Researcher: The target is a bacterial orphan protein, possibly a single domain of it: MEMKDICPCVNLDCPNHGKCENCTSRHLNKGSLNYCAFYTVLPQLQEAVNASPESPAARKLAAMIETRLETYDKLMAKHGLTKQGQALLLKKVAGFSDY

The starting binder is a nanobody, numbered sequentially along its chain: QVQLVESGGGSVQPGGSLRLSCVVSGYSISTYNNGWFRQVPGKGLEWVSGINRYLGLAYYADSVKGRFTISQDNAKNTVYLQMNSLKPEDTAMYYCAASKRFLFSSSSFDYWGKGTQVTVSS

The two are predicted to dock like this:
């Protein structure tokens, strides 16, 4: 089983899809999280904004997260992906690593 | 037409349990963040629990962690709040609510039920 077969990134048109070295390098240059990393930390991001949801910092962070999630939703629809299918890929990726 | 209808409130003794239900019509609960808020007379709304729509993970206010469990049944379009080990300070009007926003703040929620009363007293 190769990473390209279980890559949970919803951007299937990305030339780096399943090519983790290239994907990681690109996102380090951009200062952004790739989708697998973003999805992994999303629970902690929710907890962070819930701690002080009226604060300007929480509102700004939530808006940035929502912008990324809107793109995620569009890519899901574009490629006919389902939440169930993506959950399965994330489970397989977690089982691929022993950390 | 959007409608959120809570039920399952009532009076119980301390240590008792209640299960609140919120039956939703007019939209699919799977497309919203769903949550429960409560209000004690003379105080503002307090967030109790929520489920985000992206991962379906449950979140809780510190005051209810370990005692309350939020869940939802997408086929029945219903949100639940199982309340165990109830305390007098849990006495409040409980509201279900829905939002597209990532924040679990009352100002971020778009749709609200009319509430169901929970009273915990000897």

Modeller: All the structures and binding outcomes here are computed predictions, not assay measurements.

Researcher: The first trial makes Y32L in the binder's CDR1, with S99N and F102L in CDR3. Y32 and S99 have no stable contacts, while F102 lies against target helix residues including L42, Q46, I65, E66 and L69. Is this an improvement?

Modeller: No, a predicted regression, with no reliable binding pose. Any of the substitutions could be responsible, since even residues outside the interface can shape the loops. The starting design remains the reference.

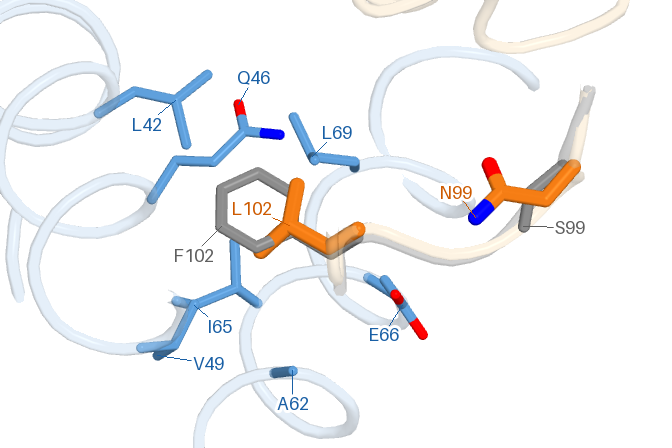
F102L and S99N beside target L42, Q46, I65 and L69, with old side chains gray, new ones orange and target residues blue. Throughout, dashed lines are the polar contacts of just the one model drawn; only those that persist from model to model count as bonds in the text.

Researcher: Next come R101Y, L103N and S105K in CDR3. R101 forms a salt bridge with target E66, L103 nestles among V49, P53, A58, R59 and A62, and S105 hydrogen-bonds to E54. Do they strengthen or weaken the complex?

Modeller: They weaken it greatly in the prediction, leaving the pose uncertain. Losing a charge pair and a hydrophobic side chain together may be too much.

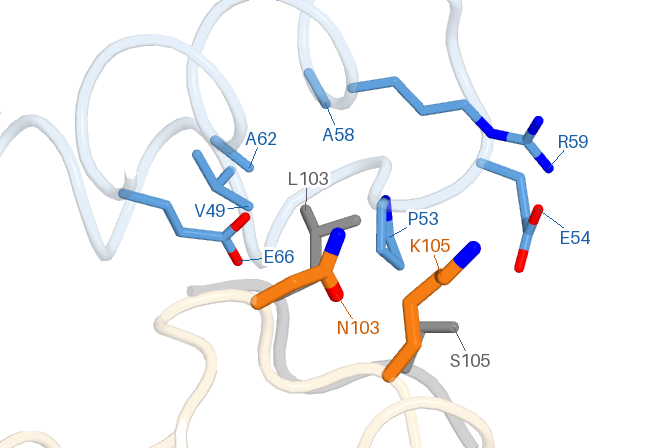
L103N and S105K near target V49, P53, E54 and R59.

Researcher: In CDR2, R53 pairs with target D73 and Y59 rests on Q46 and E47. Will R53S with Y59T engage the target more strongly?

Modeller: No, far less strongly, and the model finds no convincing pose. The shorter side chains probably cannot reach those partners.

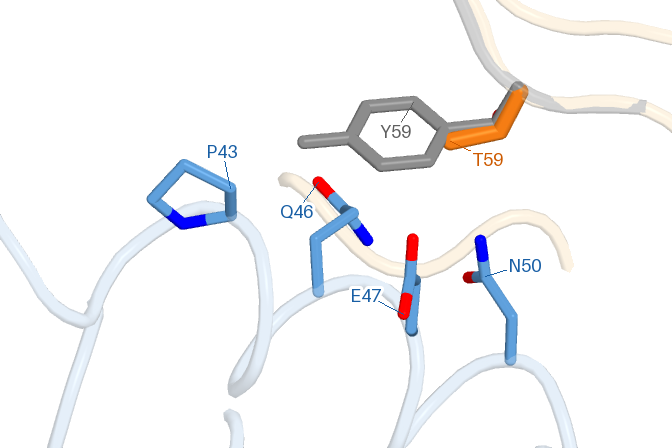
Y59T laid onto the earlier design's pose, with target P43, Q46 and E47.

Researcher: Are F102Y, F104Y and S105K worth making? F102 sits against the target's helices, F104 against its Q46 and N50, and S105 against P53 and E54.

Modeller: Probably not; predicted binding falls steeply and no pose is dependable. Burying new hydroxyls may be costly, though the lysine could also be at fault.

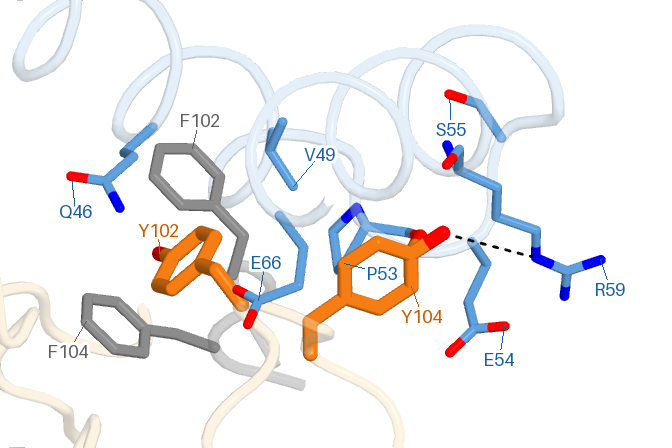
F102Y and F104Y near target Q46, V49 and E66.

Researcher: R53Y replaces the partner of target D73, and F102Q the ring beside target L42, I65 and L69. Does the pair improve binding?

Modeller: No, it is a large predicted regression without a settled pose. A polar glutamine plausibly suits that greasy patch poorly, but its effect is not isolated.

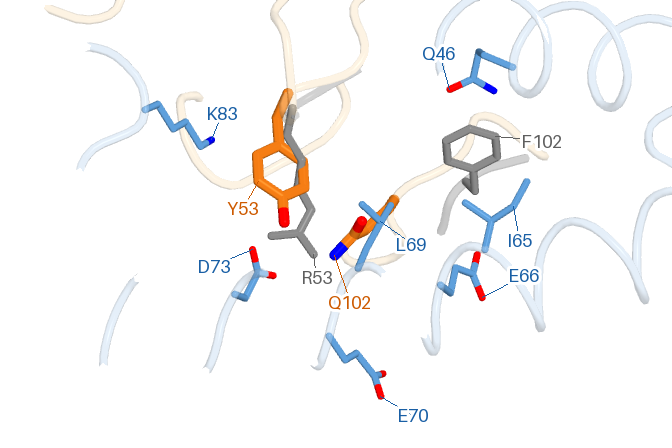
F102Q and R53Y laid onto the earlier design's pose, with target I65, L69, D73 and K83.

Researcher: Does L103N alone, replacing the leucine between target V49, P53 and A62, strengthen or weaken the complex?

Modeller: Neither; predicted binding is about the same, and the reference stands. Asparagine leaves target A58, R59 and A62 but keeps V49 and P53 and hydrogen-bonds to the P53 backbone. Binder N52 also gains a bond to target Q46, so polar contacts may offset the lost packing.

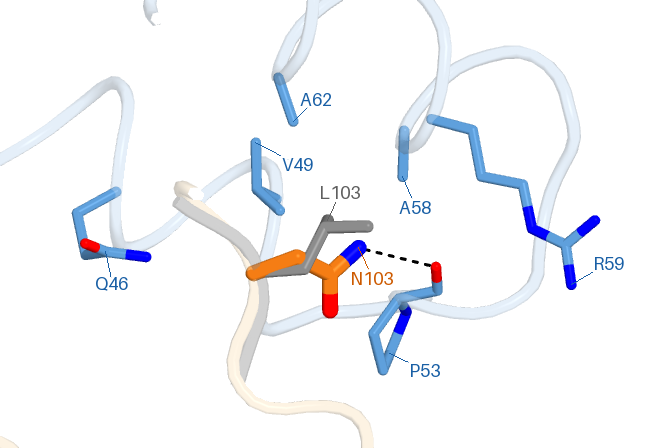
L103N among target V49, P53, R59 and A62.

Researcher: L55, in CDR2, covers target Y39, L42 and P43, and F102 the adjoining helical patch. Will L55I with F102L engage more strongly?

Modeller: Yes, by prediction, and this becomes the reference. I55 keeps target Y39 and L42. L102 touches less than phenylalanine did, but retains Q46, I65 and E66 and adds a backbone hydrogen bond to N50. Binder N52 and Y59 now bond to target Q46, though bonds elsewhere are lost. The loops may seat better, but neither substitution can claim the credit alone.

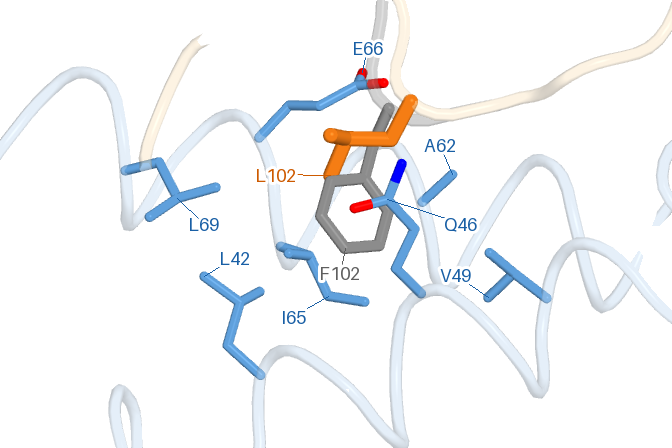
F102L among target L42, Q46, I65 and E66.

Researcher: Binder Y59 now touches and hydrogen-bonds to target Q46. Is Y59F worth it?

Modeller: Probably, yes. A gain is predicted, and the reference takes it on. The ring gives up the bond but spreads across target P43, Q46 and E47, which suggests that packing matters more here than the hydroxyl.

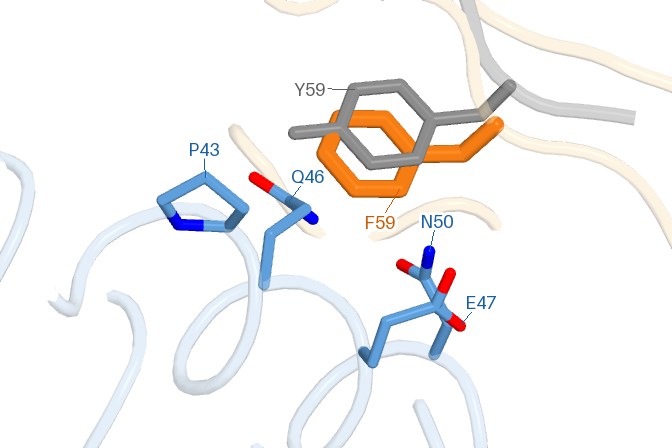
Y59F beside target P43, Q46 and E47.

Researcher: L57, in CDR2, leans on target P43, and F104 on Q46 and N50. Is L57Y with F104S an improvement?

Modeller: No, a severe predicted regression, with no trustworthy pose. Serine probably leaves bare the surface that the ring covered, though the tyrosine may contribute.

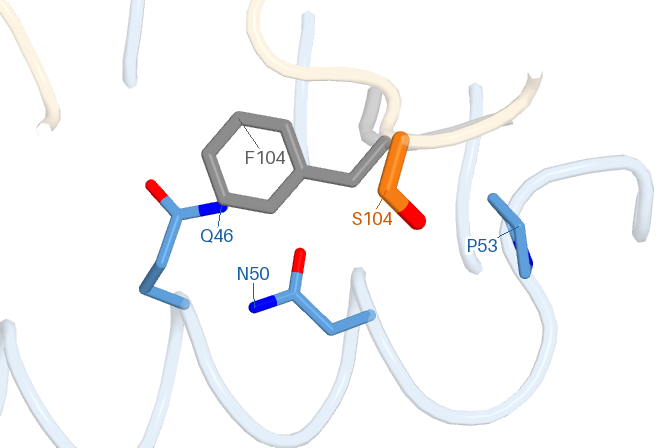
F104S near target Q46, N50 and P53.

Researcher: In this reference, L103 contacts target R59 and A62. Does L103N strengthen or weaken the complex now?

Modeller: It weakens it sharply in the prediction. Asparagine again bonds to the target's P53 backbone and leaves R59 and A62. The contacts do not fully explain the difference from before; perhaps L103 matters more once its neighbour at 102 is smaller.

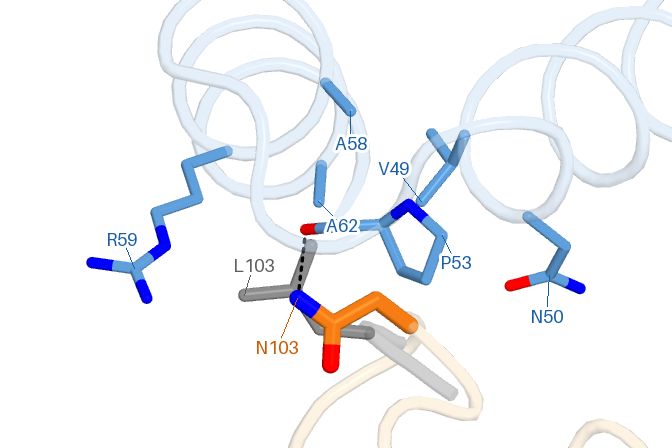
L103N among target P53, R59 and A62.

Researcher: Binder N52 bonds to target Q46, F104 covers Q46 and N50, and S105 touches P53 and E54. Will N52G, F104I and S105E engage more strongly?

Modeller: No, much less strongly, with the modelled pose in doubt. Glycine cannot make the side-chain bond, isoleucine lacks the flat ring, and glutamate may repel target E54.

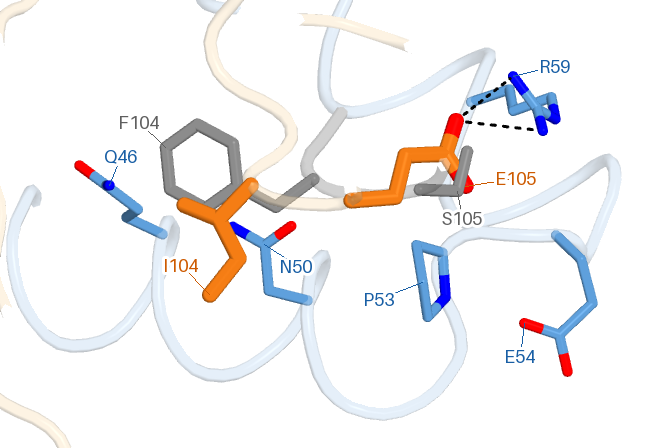
S105E and F104I near target Q46, N50, P53 and E54.

Researcher: What about I55Y with S107K? I55 sits on target Y39 and L42, while S107, in CDR3, only grazes E54.

Modeller: Probably not worth it; expected binding drops heavily and no clear pose emerges. Tyrosine may be too bulky there, although the lysine cannot be excluded.

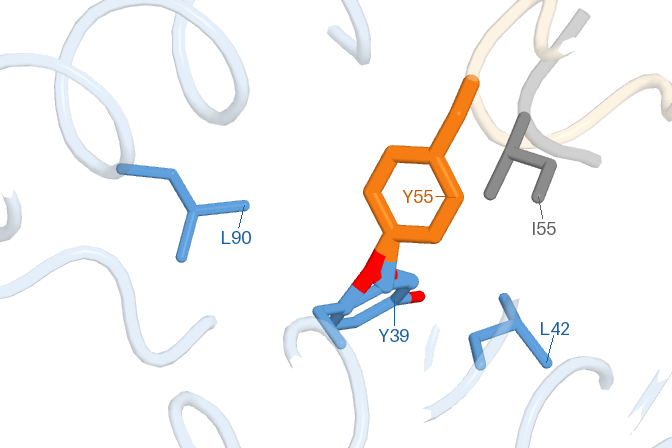
I55Y beside target Y39 and L42.

Researcher: Binder R53 now lies near the target's similarly charged K83, L57 touches P43, and S105 meets P53 and E54. Do R53Y, L57R and S105T improve binding?

Modeller: Yes, a predicted improvement, and all enter the reference. Y53 lies against target L69, D73 and K83, hydrogen-bonding to D73 and, through the backbone, to K83. R57 keeps P43, T105 keeps P53, and binder Y54 gains a bond to target Y35. Replacing charge repulsion with packing may help, but R53Y fared badly alongside F102Q, so the combination matters.

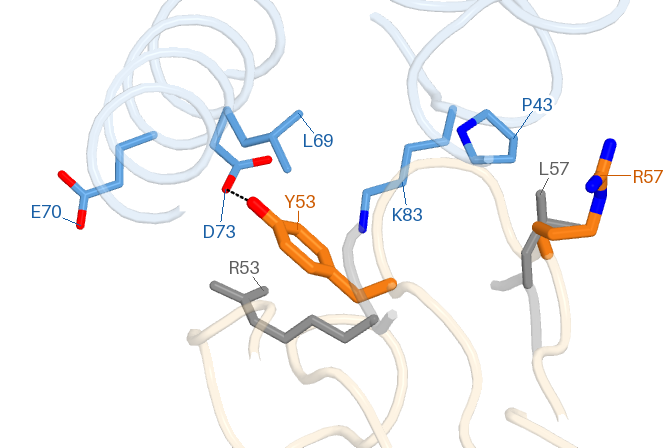
R53Y and L57R with target P43, L69, D73 and K83.

Researcher: R101N changes the salt-bridge partner of target E66, and F104L the ring on Q46 and N50. Stronger or weaker?

Modeller: Far weaker, according to the prediction, with no firm pose. Neutral asparagine cannot form the salt bridge, and leucine probably covers less than the ring.

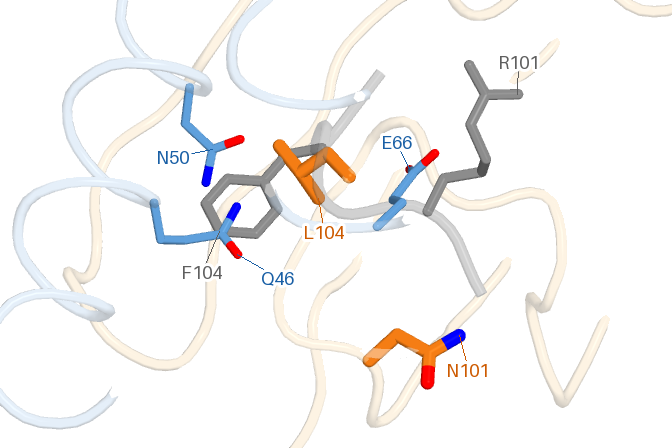
F104L and R101N near target Q46, N50 and E66.

Researcher: Binder Y54 bonds to target Y35 and is surrounded by Y39, L69, Y72, M76 and K83, while T105 touches P53. Will Y54F with T105A engage more strongly?

Modeller: No, predicted engagement is much poorer and the pose unresolved. Unlike at 59, this hydroxyl may be needed, though trimming T105 could also count.

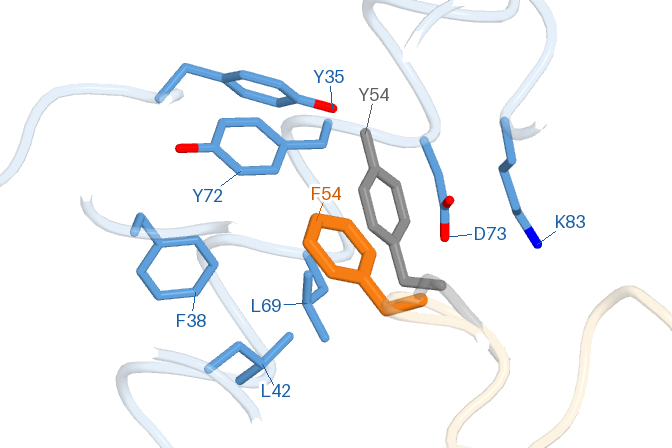
Y54F laid onto the earlier design's pose, with target Y35, L69, Y72 and D73.

Researcher: Are N52D, Y54E and F59L worthwhile? N52 bonds to target Q46, Y54 fills the site by Y35, and F59 spans P43, Q46 and E47.

Modeller: Probably not; a large loss is predicted, without a credible pose. Rings disappear and negative charges arrive near an already acidic surface, either of which could hurt.

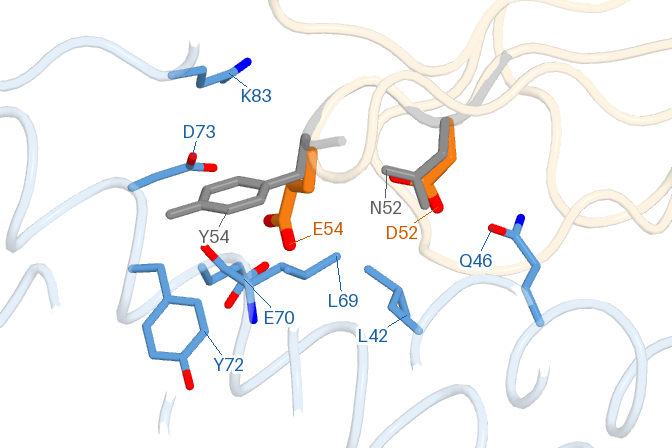
Y54E and N52D laid onto the earlier design's pose, with target Q46, L69, E70 and D73.

Researcher: R57 rests on target P43, and L102 on Q46, I65 and E66. Is R57M with L102W an improvement?

Modeller: No, a predicted regression. M57 keeps P43 and W102 reaches target L42 and L69, but the backbone bond to N50 goes, as does binder Y53's bond to target D73. The larger ring may push the loops out of position.

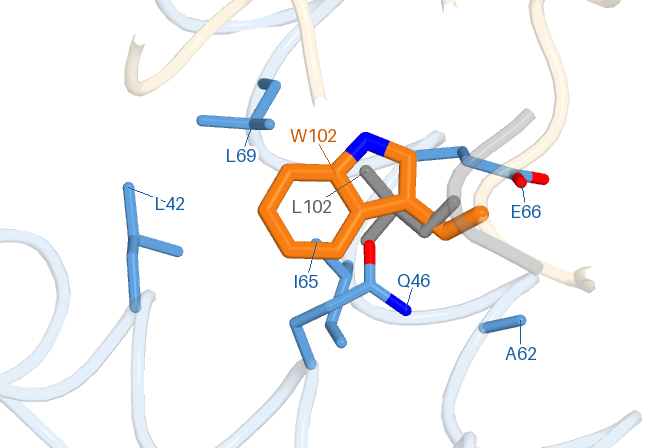
L102W among target L42, Q46, I65 and L69.

Researcher: Which design is best overall?

Modeller: The reference carrying R53Y, L55I, L57R, Y59F, F102L and S105T, predicted to bind far better than the start, with a confident interface: QVQLVESGGGSVQPGGSLRLSCVVSGYSISTYNNGWFRQVPGKGLEWVSGINYYIGRAFYADSVKGRFTISQDNAKNTVYLQMNSLKPEDTAMYYCAASKRLLFTSSSFDYWGKGTQVTVSS

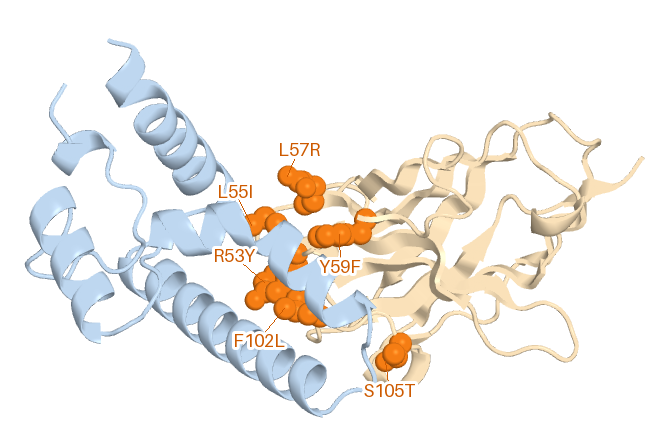
The final complex, target pale blue and binder pale orange, with side chains that differ from the start as orange spheres.

Researcher: What does this target want from a binder?

Modeller: The predictions favor CDR2 and CDR3 lying across its helices. In CDR2, that means N52 bonding to target Q46, tyrosines at 53 and 54 bonding to D73 and Y35, a compact hydrophobic residue at 55 on Y39 and L42, and phenylalanine at 59 over P43, Q46 and E47. In CDR3, they favor R101 paired with target E66, leucines at 102 and 103 against I65 and A62, F104 over Q46 and N50, and a small neutral residue at 105 beside P53.

They disfavor designs that replace R101, Y54 or F104, put polar or very large side chains at 102, or charge position 105, although those changes always come with others. Extra contacts alone do not ensure a predicted gain, and a substitution tolerated in one design, like L103N, can be costly in another.